User: What is the target, and where is its site?

Expert: The target is the toxin HicA from Eubacteriales. The site combines hydrophobic residues from helices with neighboring loops rich in acidic side chains.

User: Here is the target: MSTFIKFLLRLCRGPISNDISFDDMSRFLKSIGCSMRKKSGGSHRHFKHPDYEKTITLMENTAIRRYQINDVRELLEHLDMCPEEEE

And the starting antibody Fv: VH: EVQLVESGGGLVQPGGSLRLSCAASGFDLRFYTMHWVRQAPGKGLEWVASILVIIDVPYYADSVKGRFTISADTSKNTAYLQMNSLRAEDTAVYYCARIERNPYVPGERALGYWGQGTLVTVSS VL: DIQMTQSPSSLSASVGDRVTITCRASQSIDDDLAWYQQKPGKAPKLLIYSASTLQSGVPSRFSGSRSGTDFTLTISSLQPEDFATYYCQQYYRKPFTFGQGTKVEIK

Predicted structure:
């Protein structure tokens, strides 16, 4: 099982943790079709997917917070990228 | 514009094999769930298989499990249905389909885009 | 497996008539129901998804509704181009199952 697939499955159903880095999440979001935009003067980074109306906002150089993991999980469910649960 | 073009149908004897192709254009196949749906002559629609392409996870109807294999080649932007051990009851028009996406409606898995179908006839 | 029971299997109607087609799920499927229109020799066309959301480009005379596990497709004023076969489909859980279809014929 590839590192990408493990990361995706963790985001879909795994426990919410504080060990996901900005760099890892940024790479993942870009790999599923998001583009990143940077507002001038700050640590905010905005990720937009063409098939999702909401913007995912992360903070560069900080650990990804619980609510941001939930925001990404909502994106994945919206895109139908999480496998169907057994039972 | 989104387009799906099926190919590979034809006449085959019982026990034979065929490989159907679904060439996609206008979108990146990797980011979508793709489906095969069939329709026997004069009958209704039957879901056959789907694949969550980004993680290569297939799902099958019980009637085809063990005989059919759904796959995708993202470098060719093409989905496939390998059909083995074909039976007369597999005779149908086979459609490939892609899920609909709407930025404002969450969790959409309805089949918004369909090819025109390819006929498979299994007959002695 | 979730079974979709569609009724009637066929109906005859005139242009301008109000037409209703029903589909019943054998268990709860939330709003994960689609309606498709199919004309002879053509692929199905998505009309409605999420039980009541109109697909882009579909005329407003089409509508969908839900009451529990009962789903209804309504055509408020039937047009000549609406003579076709209609299918419901649940996409709540695999296998995604279709109703058996309703053929709408000219009277």
């Amino acid at each position: 099982m590839s590192t990408f697939i493990k990361f995706l499955l963790r985001l879909c159903r795994g426990p919410i943790s504080n060990d996901i880095s900005f760099d890892d999440m940024s790479r993942f979001l870009k790999s599923i079709g998001c583009s990143m935009r940077k507002k001038s003067g700050g640590s905010h980074r905005h990720f937009k997917h063409p098939d999702y109306e909401k913007t995912i906002t992360l903070m560069e150089n900080t650990a990804i917070r619980r609510y941001q993991i939930n925001d990404v999980r909502e994106l994945l469910e919206h895109l139908d990228m999480c496998p169907e649960e057994e039972e | 514009e989104v387009q799906l073009v099926e190919s590979g149908g034809g006449l085959v004897q019982p026990g034979g094999s065929l490989r159907l192709s679904c060439a996609a254009s206008g979108f990146d196949l990797r980011f979508y769930t793709m489906h095969w749906v069939r329709q026997a002559p004069g009958k209704g629609l039957e879901w056959v298989a789907s694949i969550l392409v980004i993680i290569d996870v297939p799902y099958y109807a019980d009637s085809v499990k063990g005989r059919f294999t759904i796959s995708a080649d993202t470098s060719k932007n093409t989905a496939y249905l390998q059909m083995n051990s074909l039976r007369a009851e597999d005779t149908a028009v086979y459609y490939c389909a892609r899920i609909e996406r709407n930025p404002y409606v969450p969790g959409e898995r309805a089949l918004g885009y369909w090819g025109q179908g390819t006929l498979v006839t299994v007959s002695s | 497996d979730i079974q979709m029971t569609q009724s009637p299997s066929s109906l005859s109607a005139s242009v301008g008539d109000r037409v209703t087609i029903t589909c019943r799920a054998s268990q709860s499927i939330d709003d994960d129901l689609a309606w498709y229109q199919q004309k002879p020799g053509k692929a199905p066309k998505l009309l409605i998804y999420s039980a009541s959301t109109l697909q882009s480009g579909v005329p407003s005379r089409f509508s969908g509704s839900r009451s529990g596990t009962d789903f209804t497709l309504t055509i408020s004023s039937l047009q000549p181009e609406d003579f076709a076969t209609y299918y419901c489909q649940q996409y709540y859980r695999k296998p995604f199952t279709f109703g058996q279809g309703t053929k709408v014929e000219i009277k």

How should I read the results?

Expert: All structures and binding effects are computed, not measured. Numbering runs sequentially along each chain rather than following an antibody scheme.

User: The first step is heavy-chain L52A with Y59F. What happens?

Expert: L52 rests against target M81 and P83, while Y59 hydrogen-bonds to target E84's backbone. The pair scores far below the start, with no reliable binding mode. Lost hydrophobic bulk or the missing hydroxyl could be responsible.

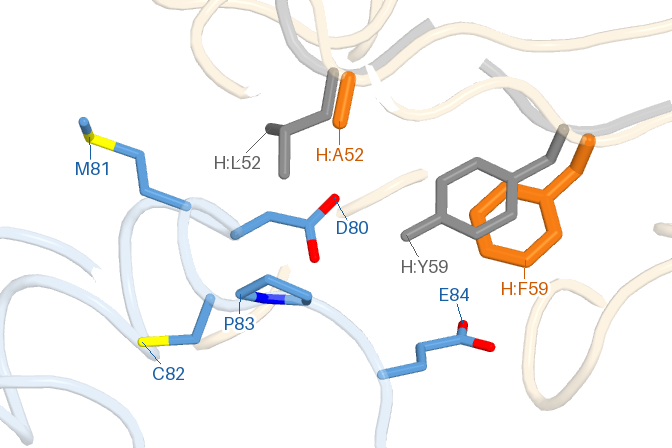
Heavy-chain L52A and Y59F, old side chains gray and new orange, with target D80 through E84 in blue. Here and below, any dashes link polar atoms that lie close in one sampled model; the text counts only contacts that most of the models share.

User: What about heavy-chain Y104R with light-chain K94H?

Expert: Y104 contacts target E53; K94 lies against target E84 and hydrogen-bonds to it through its own backbone. The step is predicted to be beneficial, and both mutations carry forward. R104 and H94 retain those contacts, and H94 adds a side-chain hydrogen bond to E84. That bond may help, as may positive charge near E53.

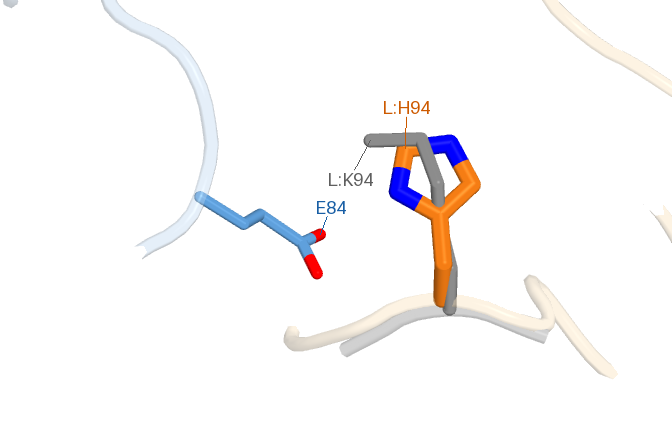
Light-chain K94H beside target E84.

User: And heavy-chain I55N with G107Y?

Expert: I55 nestles among target I5, L8 and P83; G107 shares a backbone hydrogen bond with target H78. This scores far below the best design so far, leaving the antibody's placement uncertain. Polar asparagine may suit the hydrophobic patch poorly, or tyrosine may distort the CDR-H3 loop.

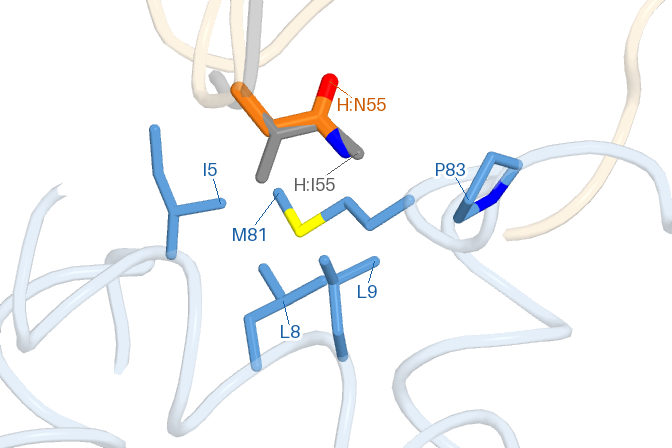
Heavy-chain I55N overlaid on the earlier pose, near target I5, L8 and P83.

User: What does heavy-chain F31A do alone?

Expert: F31 touches target S31, I32 and M81. The mutation is predicted to be strongly deleterious. No dependable complex emerges, probably because alanine is too small to cover this largely hydrophobic surface.

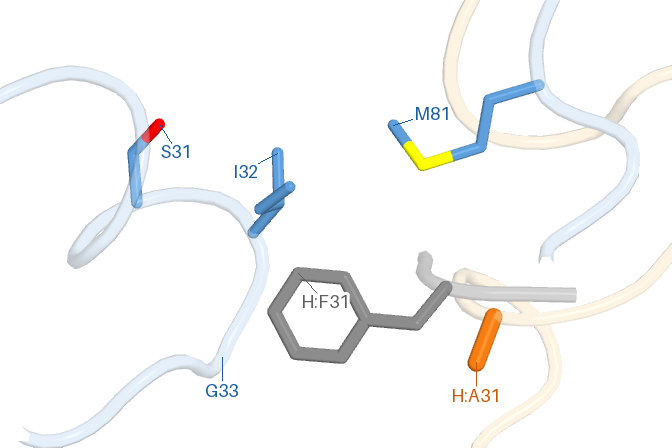
Heavy-chain F31A with target S31, I32 and M81.

User: How about heavy-chain R30E with light-chain Y92Q?

Expert: R30 only grazes target F4 and S31, and Y92 brushes target E84. The pair scores below the best design so far. E30 makes no consistent contact, while Q92 still skims E84. Reversing a positive charge near an acidic site may hurt, but the contacts explain little.

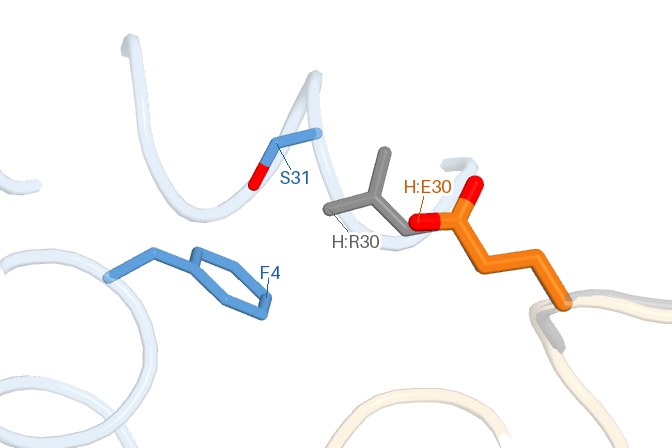
Heavy-chain R30E near target F4 and S31.

User: And heavy-chain R104F with light-chain H94P?

Expert: R104 meets target E53, and H94 hydrogen-bonds to target E84 through backbone and side chain. The predicted effect is strongly deleterious, with no trustworthy placement. Proline cannot donate those hydrogen bonds and phenylalanine removes a positive charge; either could matter.

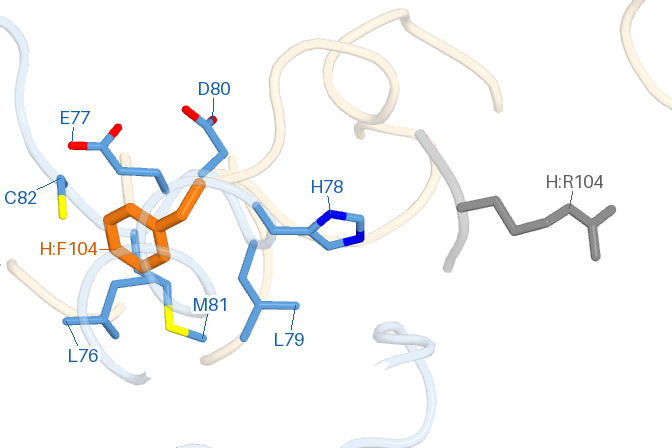
Heavy-chain R104F overlaid on the earlier pose, with target L76 through C82.

User: What comes of heavy-chain F31S with I55L?

Expert: F31 covers target S31, I32 and M81; I55 meets target I5, L8 and P83. The variant falls far below the best design so far, and its binding mode is unresolved. Serine plausibly shares alanine's lack of bulk, so leucine's own effect remains unknown.

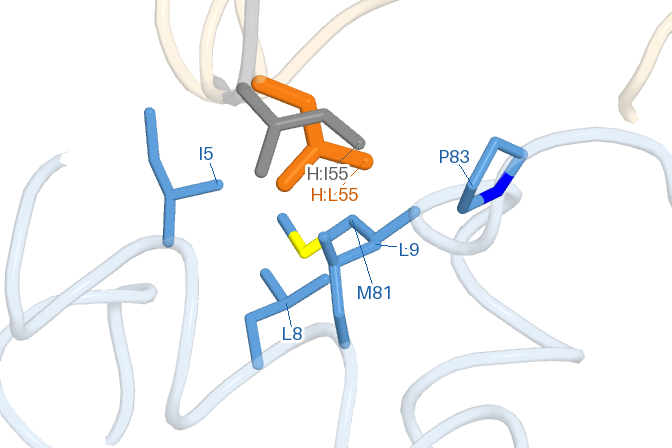
Heavy-chain I55L superimposed on the earlier pose, beside target I5, L8 and P83.

User: What about heavy-chain P106A?

Expert: P106 leans on target H78. The mutation is predicted to be neutral and is not kept. Alanine hardly reaches H78, suggesting that this packing contributes little.

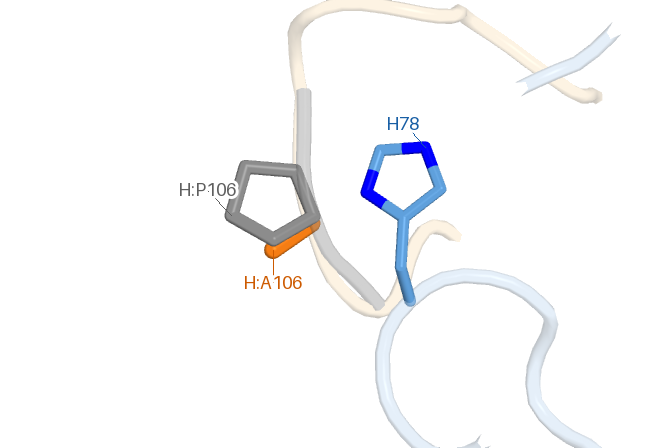
Heavy-chain P106A beside target H78.

User: And heavy-chain I55F?

Expert: This replaces only the isoleucine against target I5, L8 and P83. It scores far below the best design so far, without a convincing complex. Hydrophobicity alone seems insufficient: the ring may be too large or differently shaped from the available space.

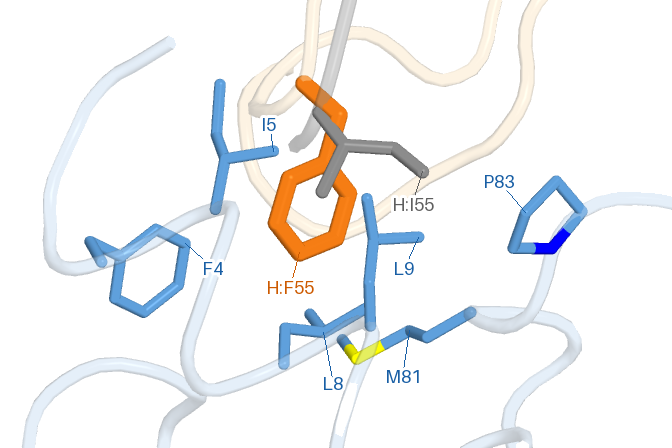
Heavy-chain I55F placed on the earlier pose, among target I5, L8, L9 and P83.

User: How does heavy-chain I99L with light-chain R93Y fare?

Expert: I99 lightly touches target L79 and D80; R93 forms a salt bridge with target E87. The step is predicted to be strongly deleterious, and the new contacts are uncertain. Losing the charge pair is a plausible cause, though leucine could also shift CDR-H3.

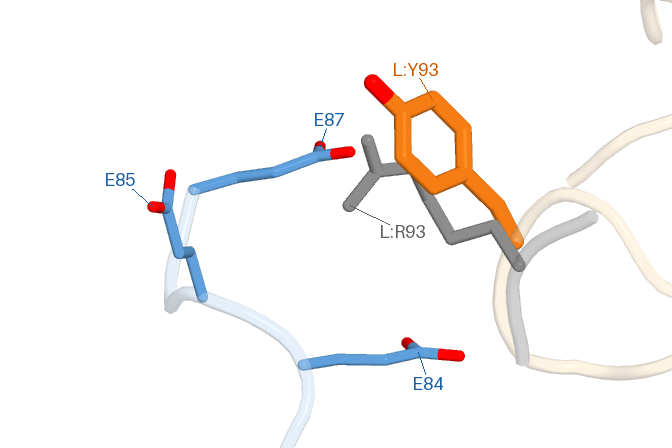
Light-chain R93Y overlaid on the earlier pose, near target E84, E85 and E87.

User: And heavy-chain R30L with I54V?

Expert: R30 skims target F4 and S31, while I54 fits against target F4, I32 and M81. Together the mutations score far below the best design so far, giving no reliable arrangement. Valine may underfill the patch, or losing arginine may cost something, as R30E might also suggest.

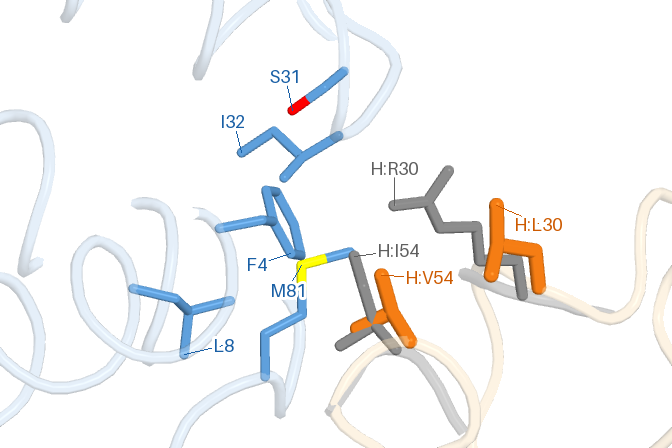
Heavy-chain I54V and R30L set on the earlier pose, with target F4, S31, I32 and M81.

User: What happens with heavy-chain Y59F and R101Y?

Expert: Y59 touches target E84 and hydrogen-bonds to its backbone. R101 lies against target D51 and L79, making a salt bridge to the former and a hydrogen bond to the latter's backbone. The prediction is strongly deleterious, with no clear binding mode. Both mutations remove interacting polar groups, so either could be responsible.

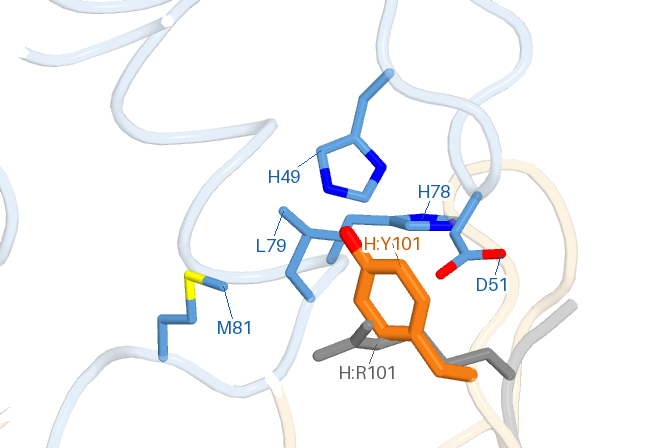
Heavy-chain R101Y overlaid on the earlier pose, beside target D51 and L79.

User: What about heavy-chain L52I?

Expert: L52 contacts target M81, C82 and P83. The mutation scores above the best design so far and is kept. I52 rests on M81 alone, and heavy-chain T33 gains a hydrogen bond to target D80's backbone, while heavy-chain P103 and G107 lose backbone bonds to target H78. Branching nearer the backbone may seat the antibody more favorably around D80.

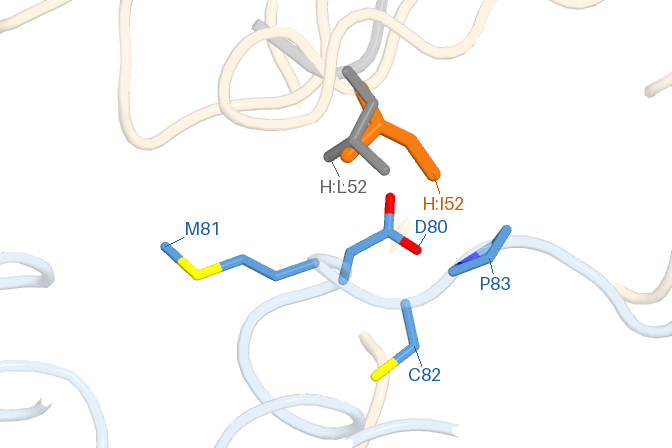
Heavy-chain L52I with target D80 through P83.

User: And heavy-chain D28I with R101I?

Expert: D28 has no persistent target contact, whereas R101 engages target D51 and L79. This is predicted to be strongly deleterious, and no credible complex results. Losing arginine's salt bridge and hydrogen bond is the likelier cause, although R101 is not changed alone.

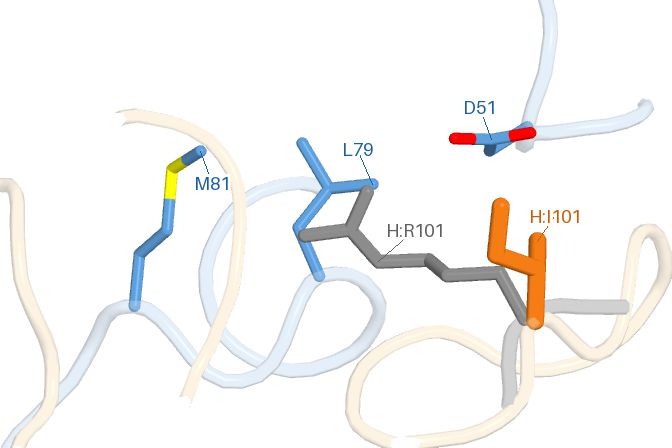
Heavy-chain R101I superimposed on the earlier pose, near target D51, L79 and M81.

User: How about heavy-chain F31L with V57F?

Expert: F31 now sits against target I32 and M81, and V57 just reaches target P83. The step is predicted to be beneficial, so both mutations stay. L31 keeps only the I32 contact, while F57 presses against P83. Aromatic packing on proline may supply the gain, with leucine preserving enough bulk at 31, but their effects cannot be separated.

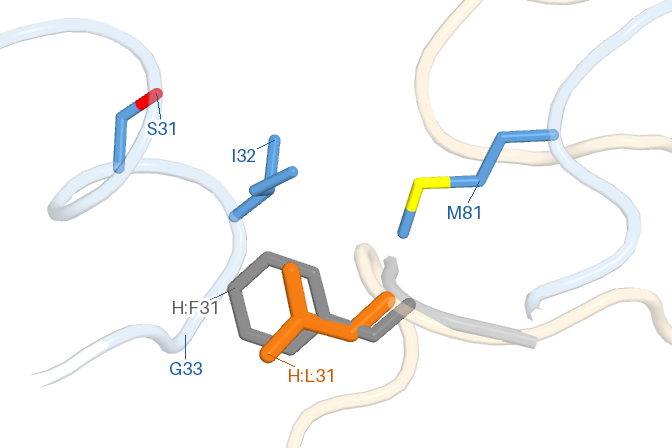
Heavy-chain F31L with target S31, I32 and M81.

User: And heavy-chain D56G with N102D?

Expert: D56 lacks a lasting target contact; N102's backbone hydrogen-bonds to target H78. The pair scores below the best design so far. G56 remains unengaged and D102 keeps the bond. Hydrogen bonds even appear between heavy-chain Y32 and target D51, and between heavy-chain V105's backbone and target H78, so the contacts do not explain the decline.

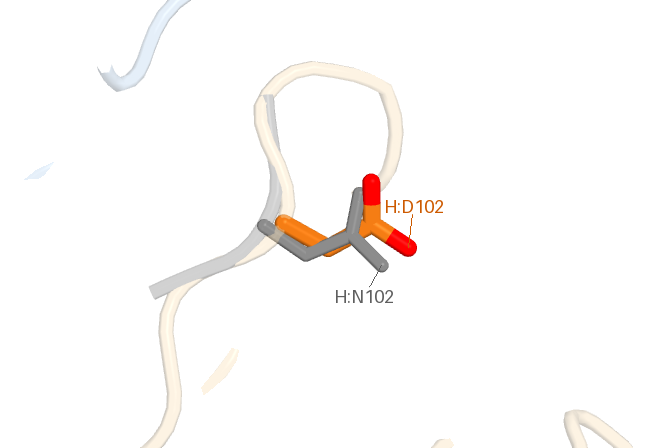
Heavy-chain N102D, with no target residue near enough to draw.

User: Which design is best overall?

Expert: The one with heavy-chain F31L, L52I, V57F and Y104R plus light-chain K94H. It scores far above the start, with a confidently predicted interface: VH: EVQLVESGGGLVQPGGSLRLSCAASGFDLRLYTMHWVRQAPGKGLEWVASIIVIIDFPYYADSVKGRFTISADTSKNTAYLQMNSLRAEDTAVYYCARIERNPRVPGERALGYWGQGTLVTVSS VL: DIQMTQSPSSLSASVGDRVTITCRASQSIDDDLAWYQQKPGKAPKLLIYSASTLQSGVPSRFSGSRSGTDFTLTISSLQPEDFATYYCQQYYRHPFTFGQGTKVEIK

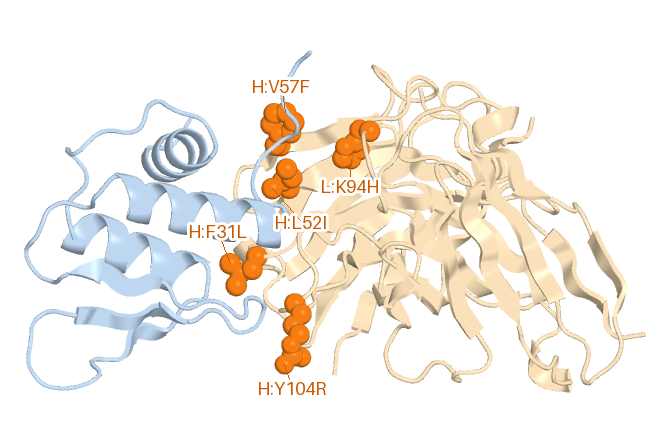
The final complex, target pale blue and antibody pale orange, with mutated side chains as orange spheres.

User: What does this target want from a binder?

Expert: The predictions favor closely fitted hydrophobic side chains. Heavy-chain isoleucines 52, 54 and 55 cover target F4, I5, L8, I32, M81 and P83, flanked by a sizable hydrophobic residue at heavy-chain 31 and probably an aromatic at 57.

Around that patch, they favor positive charges and hydrogen-bond donors facing the target's acids: heavy-chain R101 at D51, R104 near E53, T33 and R109 at D80, and heavy-chain Y59 and light-chain H94 at E84.

The clearest things to avoid are alanine at heavy-chain 31 and phenylalanine at 55. Paired mutations also argue, less directly, against replacing heavy-chain R30, Y59 or R101, shrinking heavy-chain 52 or 54, removing light-chain R93's charge, or putting proline at light-chain 94.